Researcher: The binder covers a patch on a peptidase from Pseudomonadota, where largely hydrophobic strands lie beside an arginine-rich stretch.

The target sequence is: MSACAGSEPFALQVIGNSMMPEFPDGCIVIIEPDGVIKDGSYVVADTDEEVLLRRARTDGNKWWLEALEPGHPDIPSPGPTSMRGLVIQRAGRRRKDRKYYL

The starting design, an 82-residue minibinder, is: QDEIKSEIYSLLPKLEELAKKISPEVYKLVLKLYDIFRNSKNLSIIFDAYYDVEEEVGEYEELYKLVDELMEKFFQLIKDNQ

The predicted pose of the binder on its target:
């Protein structure tokens, strides 16, 4: 019996600089667990070692996770089933820091 | 987590009292923020309510400081739940 839809969106604070300049250290991301993940989506994903904020990529066959900051190797991914959800919003201390992602 | 929630709830009466002295419009926004903070699970709505208050209170230094403190504690609550 798998947990289907109905998970609430959740927030995480971004730690580190791997997703600069788009997601600065300390900003908040809001994640939709039921969001549709496509090539270029920002996601929170489980890896063998840690939970990461990354850009999900696919060529139609394979998925991988990409940092925006140089110097971070791409990480192979089983795909959306290994991802906690789609980033739908960045938020900060001011309204101008907010950005919506579809 | 429970400590940060308690600190947030200790700020809300101070915010309400000060907002009441400023204007009915500011007071209404602060009450809306209060209600949304207590009752909503939609984080986007919570951020909207905060920004609506922040934009109206920006010139009222004492109230702005309380709003800023509230948001700081909210960010800490998010971090603690990670």
């Amino acid at each position: 019996m798998s947990a289907c839809a109905g998970s609430e969106p959740f927030a995480l604070q971004v730690i580190g600089n791997s997703m600069m300049p788009e997601f600065p250290d300390g900003c908040i991301v809001i994640i939709e667990p039921d969001g549709v993940i496509k090539d270029g989506s920002y996601v929170v994903a489980d890896t063998d070692e840690e939970v990461l904020l990354r850009r999900a990529r696919t060529d139609g066959n394979k998925w991988w996770l990409e940092a925006l900051e140089p110097g971070h190797p791409d990480i192979p991914s089983p795909g959306p089933t290994s991802m906690r959800g789609l980033v739908i919003q960045r938020a900060g201390r001011r309204r101008k820091d907010r950005k919506y992602y579809l | 987590q429970d400590e940060i929630k308690s600190e947030i709830y200790s700020l809300l009466p101070k915010l309400e009292e000060l907002a009441k002295k400023i204007s009915p419009e500011v007071y209404k926004l602060v009450l809306k923020l209060y209600d949304i903070f207590r009752n909503s699970k939609n984080l986007s709505i919570i951020f909207d309510a905060y920004y609506d208050v922040e934009e109206e209170v920006g010139e009222y230094e004492e109230l702005y400081k309380l709003v800023d403190e509230l948001m700081e504690k909210f960010f800490q609550l998010i971090k603690d739940n990670q």

How do they meet?

Modeller: All structures and effects here come from computation, with no experimental measurement behind them. Binder helices 3 and 4 lay Leu43, Phe47, Phe75 and Ile78 over the target's strands, around Ala11, Ile28 and Ile30. The binder's Tyr51 and several acidic residues face the target's Arg93, Arg94, Arg95 and Arg98.

Researcher: Take the starting design as the incumbent, the best so far, against which a variant is judged. What does Phe47Tyr do?

Modeller: It is predicted to be severely damaging. Phe47, on binder helix 3, rests against the target's Ile28, Ile30 and Ala91. The variant cannot be placed reliably on the target, so its contacts are unknown, but burying a hydroxyl among these nonpolar side chains is probably costly.

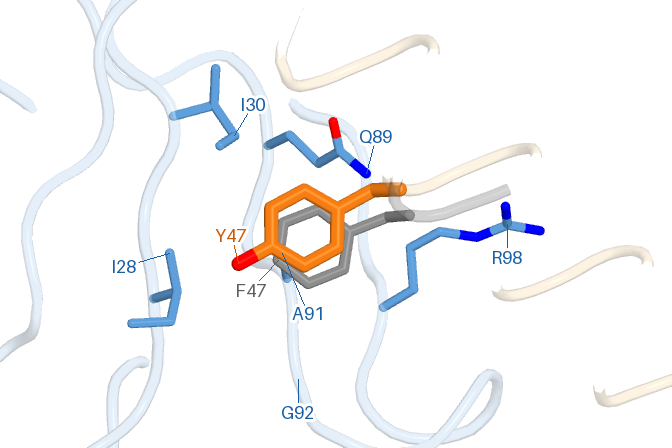
Phe47Tyr, with the old side chain in gray, the new one in orange, and target residues including Ile28, Ile30 and Ala91 in blue. These views use one predicted model apiece and draw its polar contacts as dashes; the text counts only contacts that most of the models share.

Researcher: How does Leu43Lys fare?

Modeller: This variant is predicted to bind more tightly and becomes the incumbent. Lysine, on helix 3, keeps leucine's packing against the target's Phe10, Ala11 and Ile30, and its backbone now hydrogen bonds to that of target Pro9. Nearby, binder Asn42 gains contacts with target Glu8 and Pro9, and binder Ser44 with target Ile30, although binder Asp52 loses its salt bridge to target Arg95. An unbranched, flexible chain may let this end of the helix settle closer.

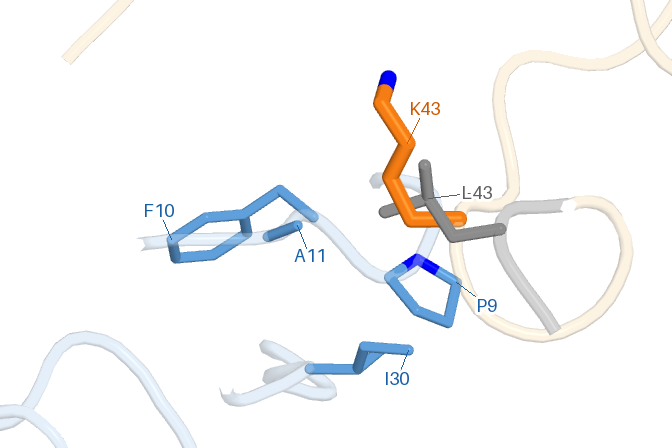
Leu43Lys beside the target's Pro9, Phe10, Ala11 and Ile30.

Researcher: With Lys43 carried forward, what about Tyr51Ile?

Modeller: It is predicted to destabilize the complex greatly. Tyr51, on helix 3, lies against the target's Arg94, Arg95 and Arg98 and hydrogen bonds to the backbone of Gly92. No dependable arrangement emerges for isoleucine, which lacks both the hydroxyl and the flat ring that suits arginine neighbours.

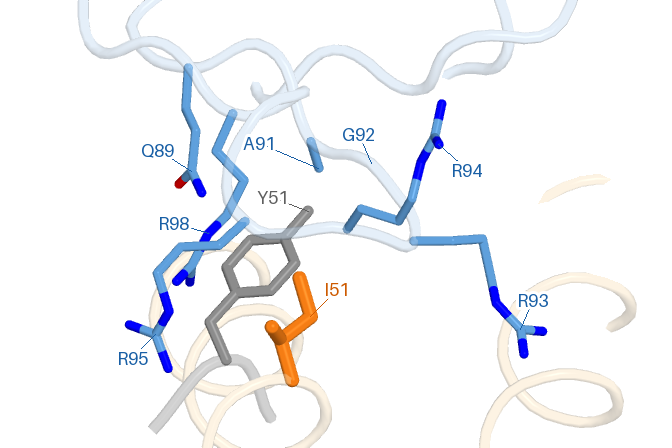
Tyr51Ile with the target's Gly92, Arg94, Arg95 and Arg98.

Researcher: And Tyr51Val?

Modeller: That is a far poorer predicted binder too, with no trustworthy placement. Valine is shorter still, and presumably cannot span the distance from the helix to the target's Gly92 and the arginines.

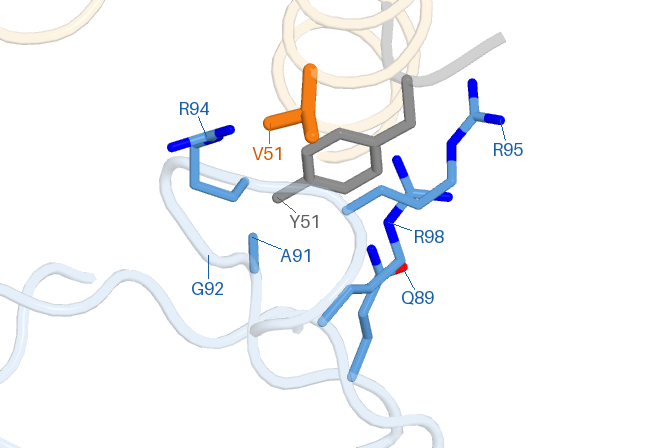
Tyr51Val near the target's Gly92, Arg94, Arg95 and Arg98.

Researcher: What happens with Tyr51Leu?

Modeller: It is predicted to bind much more weakly, and its contacts are again unresolved. Leucine suits a helix better than the beta-branched isoleucine and valine, so the trouble seems to lie in losing tyrosine's interactions more than in helix propensity.

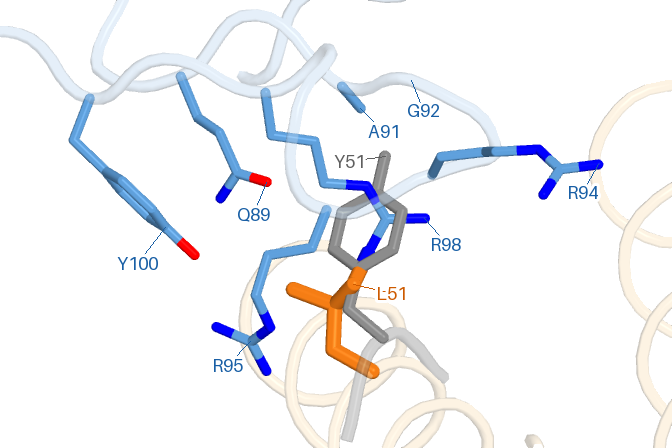
Tyr51Leu among the target's Gly92, Arg94, Arg95, Arg98 and Tyr100.

Researcher: How about Asp52His?

Modeller: The change is predicted to be damaging. Neither residue holds a lasting contact with the target from this helix 3 position. Elsewhere, binder Asp48 loses its salt bridge to target Arg98, while binder Lys79 gains packing against target Gln13. Removing negative charge near the arginines may matter, but direct contacts do not explain the result.

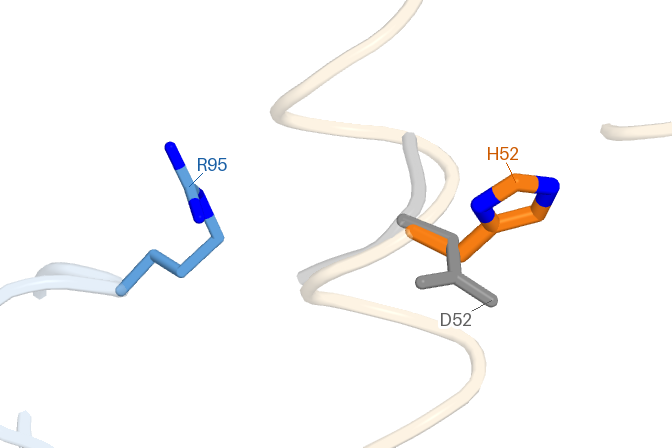
Asp52His and the target's Arg95.

Researcher: What does Tyr51Ser give?

Modeller: A much poorer predicted binder, whose position on the target is uncertain. Serine has a hydroxyl, but holds it close to the helix, probably too far from target Gly92. Together, the replacements suggest that this site needs tyrosine's reach and aromatic surface, though they do not separate the ring's contribution from the hydrogen bond's.

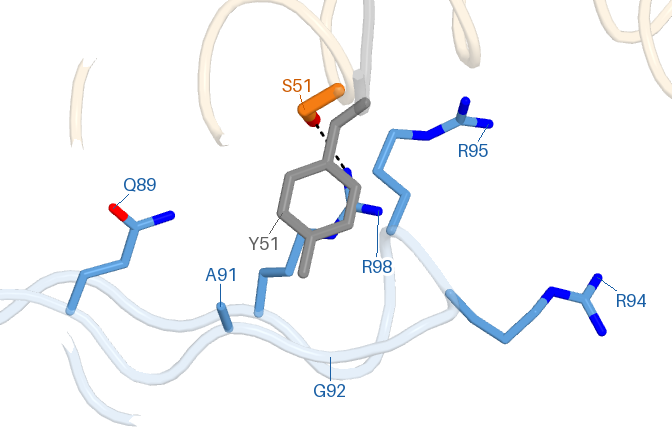
Tyr51Ser alongside the target's Gly92, Arg94, Arg95 and Arg98.

Researcher: On helix 4, what is the effect of Ile78Phe?

Modeller: It is predicted to be highly damaging. Ile78 fits against the target's Ala11, Leu12 and Ile28, and the variant yields no credible complex. Both side chains are hydrophobic, so the likely problem is shape, with too little room for a rigid ring against these strands.

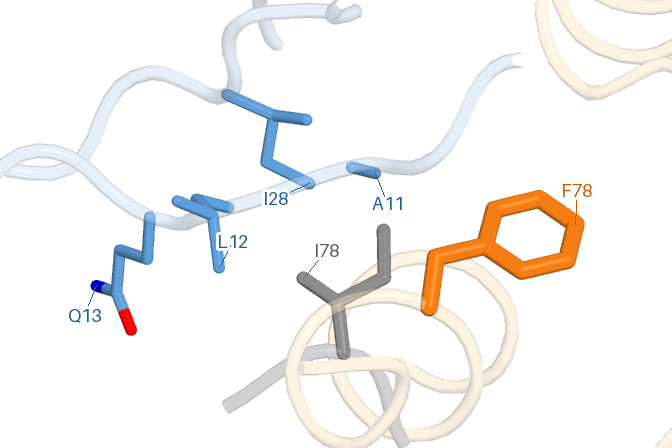
Ile78Phe with the target's Ala11, Leu12, Gln13 and Ile28.

Researcher: And Gln82Tyr, at the binder's C-terminus?

Modeller: Binding is predicted to be far weaker. Gln82 lies against the target's Leu12 and Gln13 and hydrogen bonds to the Gln13 backbone. Where tyrosine would sit is unclear, but it probably cannot reproduce the way a flexible amide meets a strand's backbone.

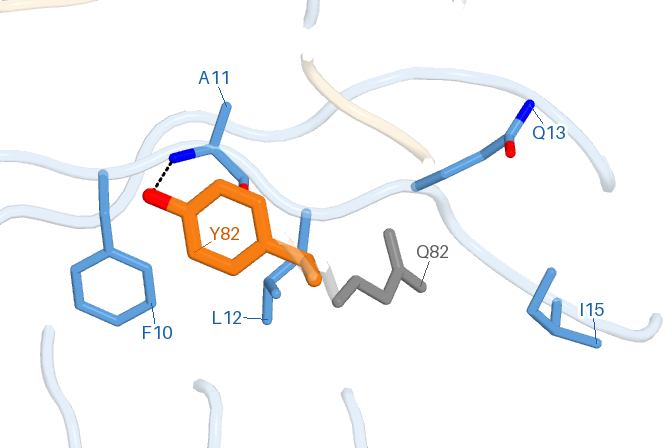
Gln82Tyr next to the target's Leu12, Gln13 and Ile15.

Researcher: How does Glu55Asp compare with the incumbent?

Modeller: It is a poorer predicted binder. Glu55, on helix 3, both packs against target Arg95 and forms a salt bridge with it, whereas aspartate keeps only the bridge. Binder Asp52 regains its bridge to that arginine, but binder Lys43 loses its hold on target Pro9 and Phe10, and binder Ser44 its packing against target Ile30. The shorter acid may shift the helix as it reaches for its partner.

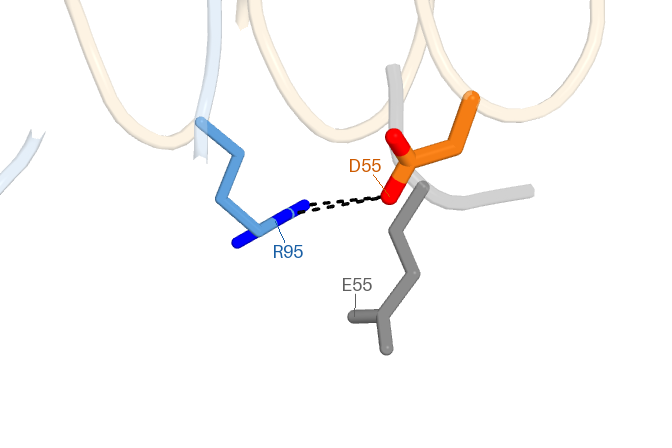
Glu55Asp beside the target's Arg95.

Researcher: What comes of Ser44Tyr?

Modeller: It is predicted to destabilize the complex severely. Ser44, on helix 3, touches target Ile30 and hydrogen bonds to target Gln89. Tyrosine keeps the packing but drops the hydrogen bond. Binder Asn42 also loses its contacts with target Glu8 and Pro9, and binder Lys43 its backbone bond, although binder Asp52 again pairs with target Arg95. The bulky ring plausibly props this end of the helix away.

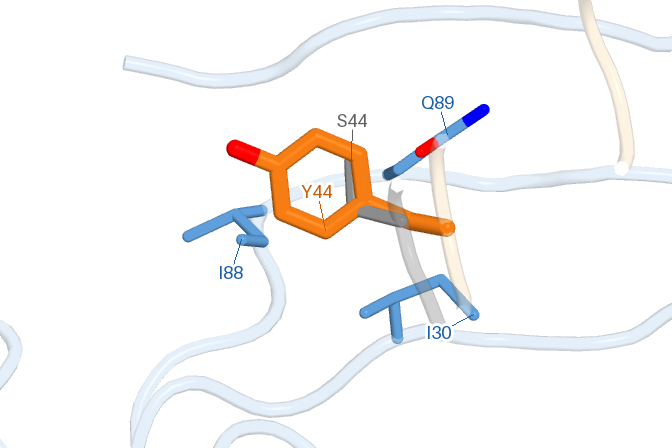
Ser44Tyr with the target's Ile30, Ile88 and Gln89.

Researcher: What about Phe47Leu?

Modeller: This variant is predicted to bind more weakly. Where phenylalanine sits firmly on the target's Ile28, Ile30 and Ala91, leucine only grazes Ile30, Ala91 and Arg98. Binder Lys41 and Asn42 lose their contacts around target Glu8 and Pro9, despite gains elsewhere for binder Asp52 and Lys79. Leucine seems to underfill a site for which tyrosine is too polar or too long.

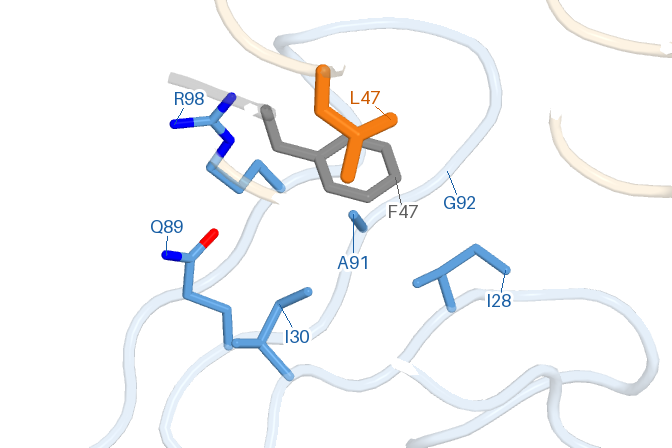
Phe47Leu near the target's Ile28, Ile30, Ala91 and Arg98.

Researcher: And Glu54Trp?

Modeller: The change is predicted to be very damaging. Glu54, on helix 3, lies along target Arg94, forms a salt bridge with it and hydrogen bonds to the backbone of target Arg95. Tryptophan merely brushes Arg93 and Arg94, and the binder's Tyr51 and Tyr64 lose their contacts with Arg94 as well. The glutamate may therefore hold that arginine in place for its other partners.

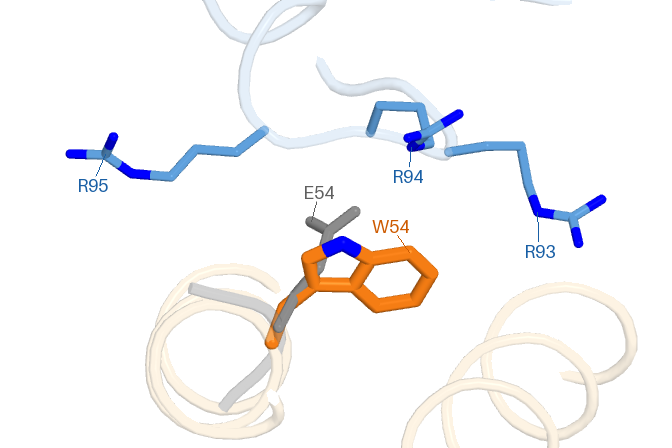
Glu54Trp alongside the target's Arg93, Arg94 and Arg95.

Researcher: How does Lys41Leu turn out?

Modeller: It is a far poorer predicted binder. Lys41, in the loop before helix 3, leans on target Glu8, and the variant has no reliable bound structure. Losing a positive charge near that acid could contribute, but so modest a contact hardly explains the size of the effect.

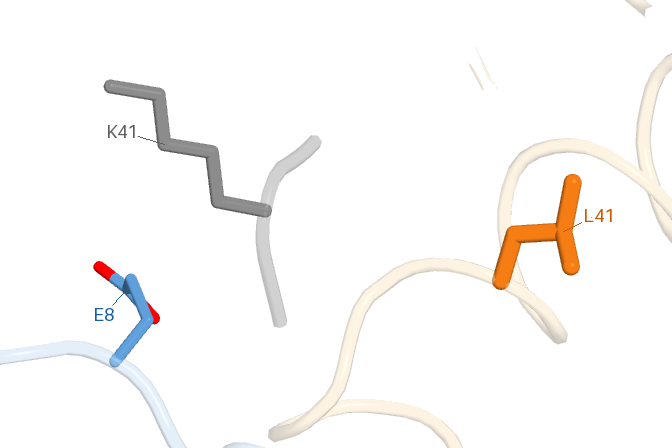
Lys41Leu, overlaid on the earlier design's pose, with the target's Glu8.

Researcher: What does Met71Phe do?

Modeller: It is predicted to destabilize the complex. Met71, on helix 4, rests against target Arg93, which phenylalanine scarcely reaches, and binder Ile78 loses its packing against target Ile28. Methionine can probably bend around the arginine in a way that a rigid ring cannot.

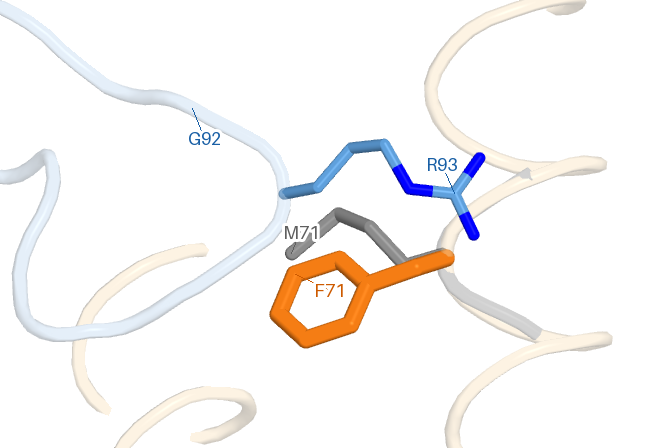
Met71Phe beside the target's Gly92 and Arg93.

Researcher: What about Lys43Met?

Modeller: It is predicted to be advantageous, and this variant becomes the incumbent. Methionine keeps the backbone hydrogen bond to target Pro9 and the packing against Phe10 and Ala11, while trading contact with Ile30 for packing against Pro9. Lysine's charge thus appears unnecessary. Both residues offer a flexible, unbranched chain that leucine lacks, and the uncharged one may better suit this nonpolar surface.

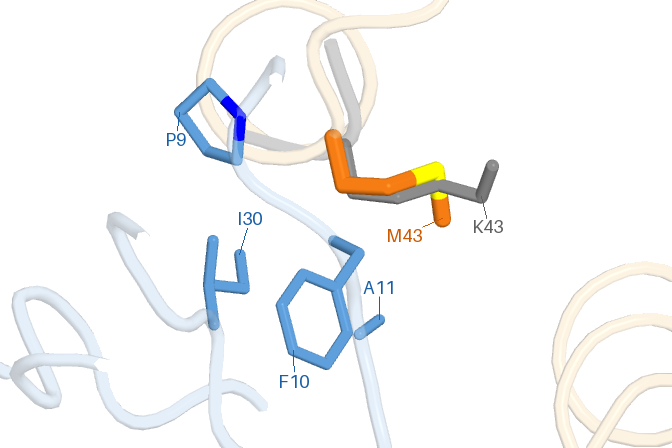
Lys43Met with the target's Pro9, Phe10, Ala11 and Ile30.

Researcher: Which design is best overall?

Modeller: The Met43 variant, which differs from the start only by Leu43Met, reached by way of lysine. It is a far better predicted binder than the starting design, and its interface is modelled with confidence.

Its sequence is: QDEIKSEIYSLLPKLEELAKKISPEVYKLVLKLYDIFRNSKNMSIIFDAYYDVEEEVGEYEELYKLVDELMEKFFQLIKDNQ

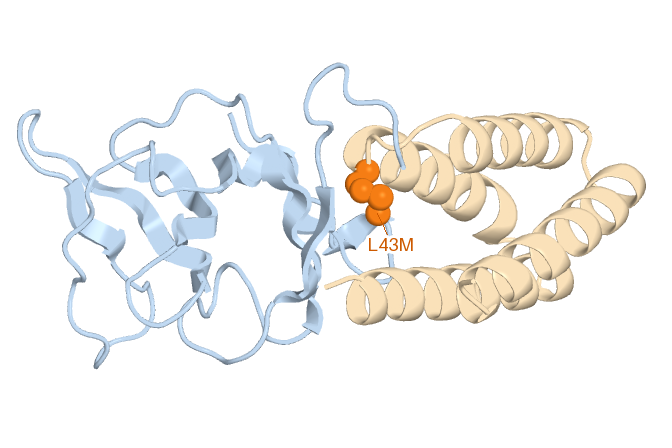
The whole final complex, with the target pale blue, the binder pale orange and the Leu43Met side chain as orange spheres.

Researcher: So what does this target want from a binder?

Modeller: Over the target's strands, the predictions favor closely fitted hydrophobic side chains: the binder's Phe47, Ile78 and an unbranched residue at 43, with methionine the best of those tried. Around them, they favor keeping Lys41 and the hydrogen-bonding Ser44 and Gln82.

Against the target's arginines, they favor the binder's Tyr51, the long acids Glu54 and Glu55, a flexible Met71 and a nearby Asp52. The binder's Asp48, Tyr64, Asp68 and Phe75 also make modelled contacts, though no variant tests them.

The predictions argue against introducing bulky aromatics at binder positions 44, 54, 71, 78 and 82, adding a hydroxyl or removing the ring at 47, putting smaller side chains at 51, and shortening or removing the acids that face the arginines.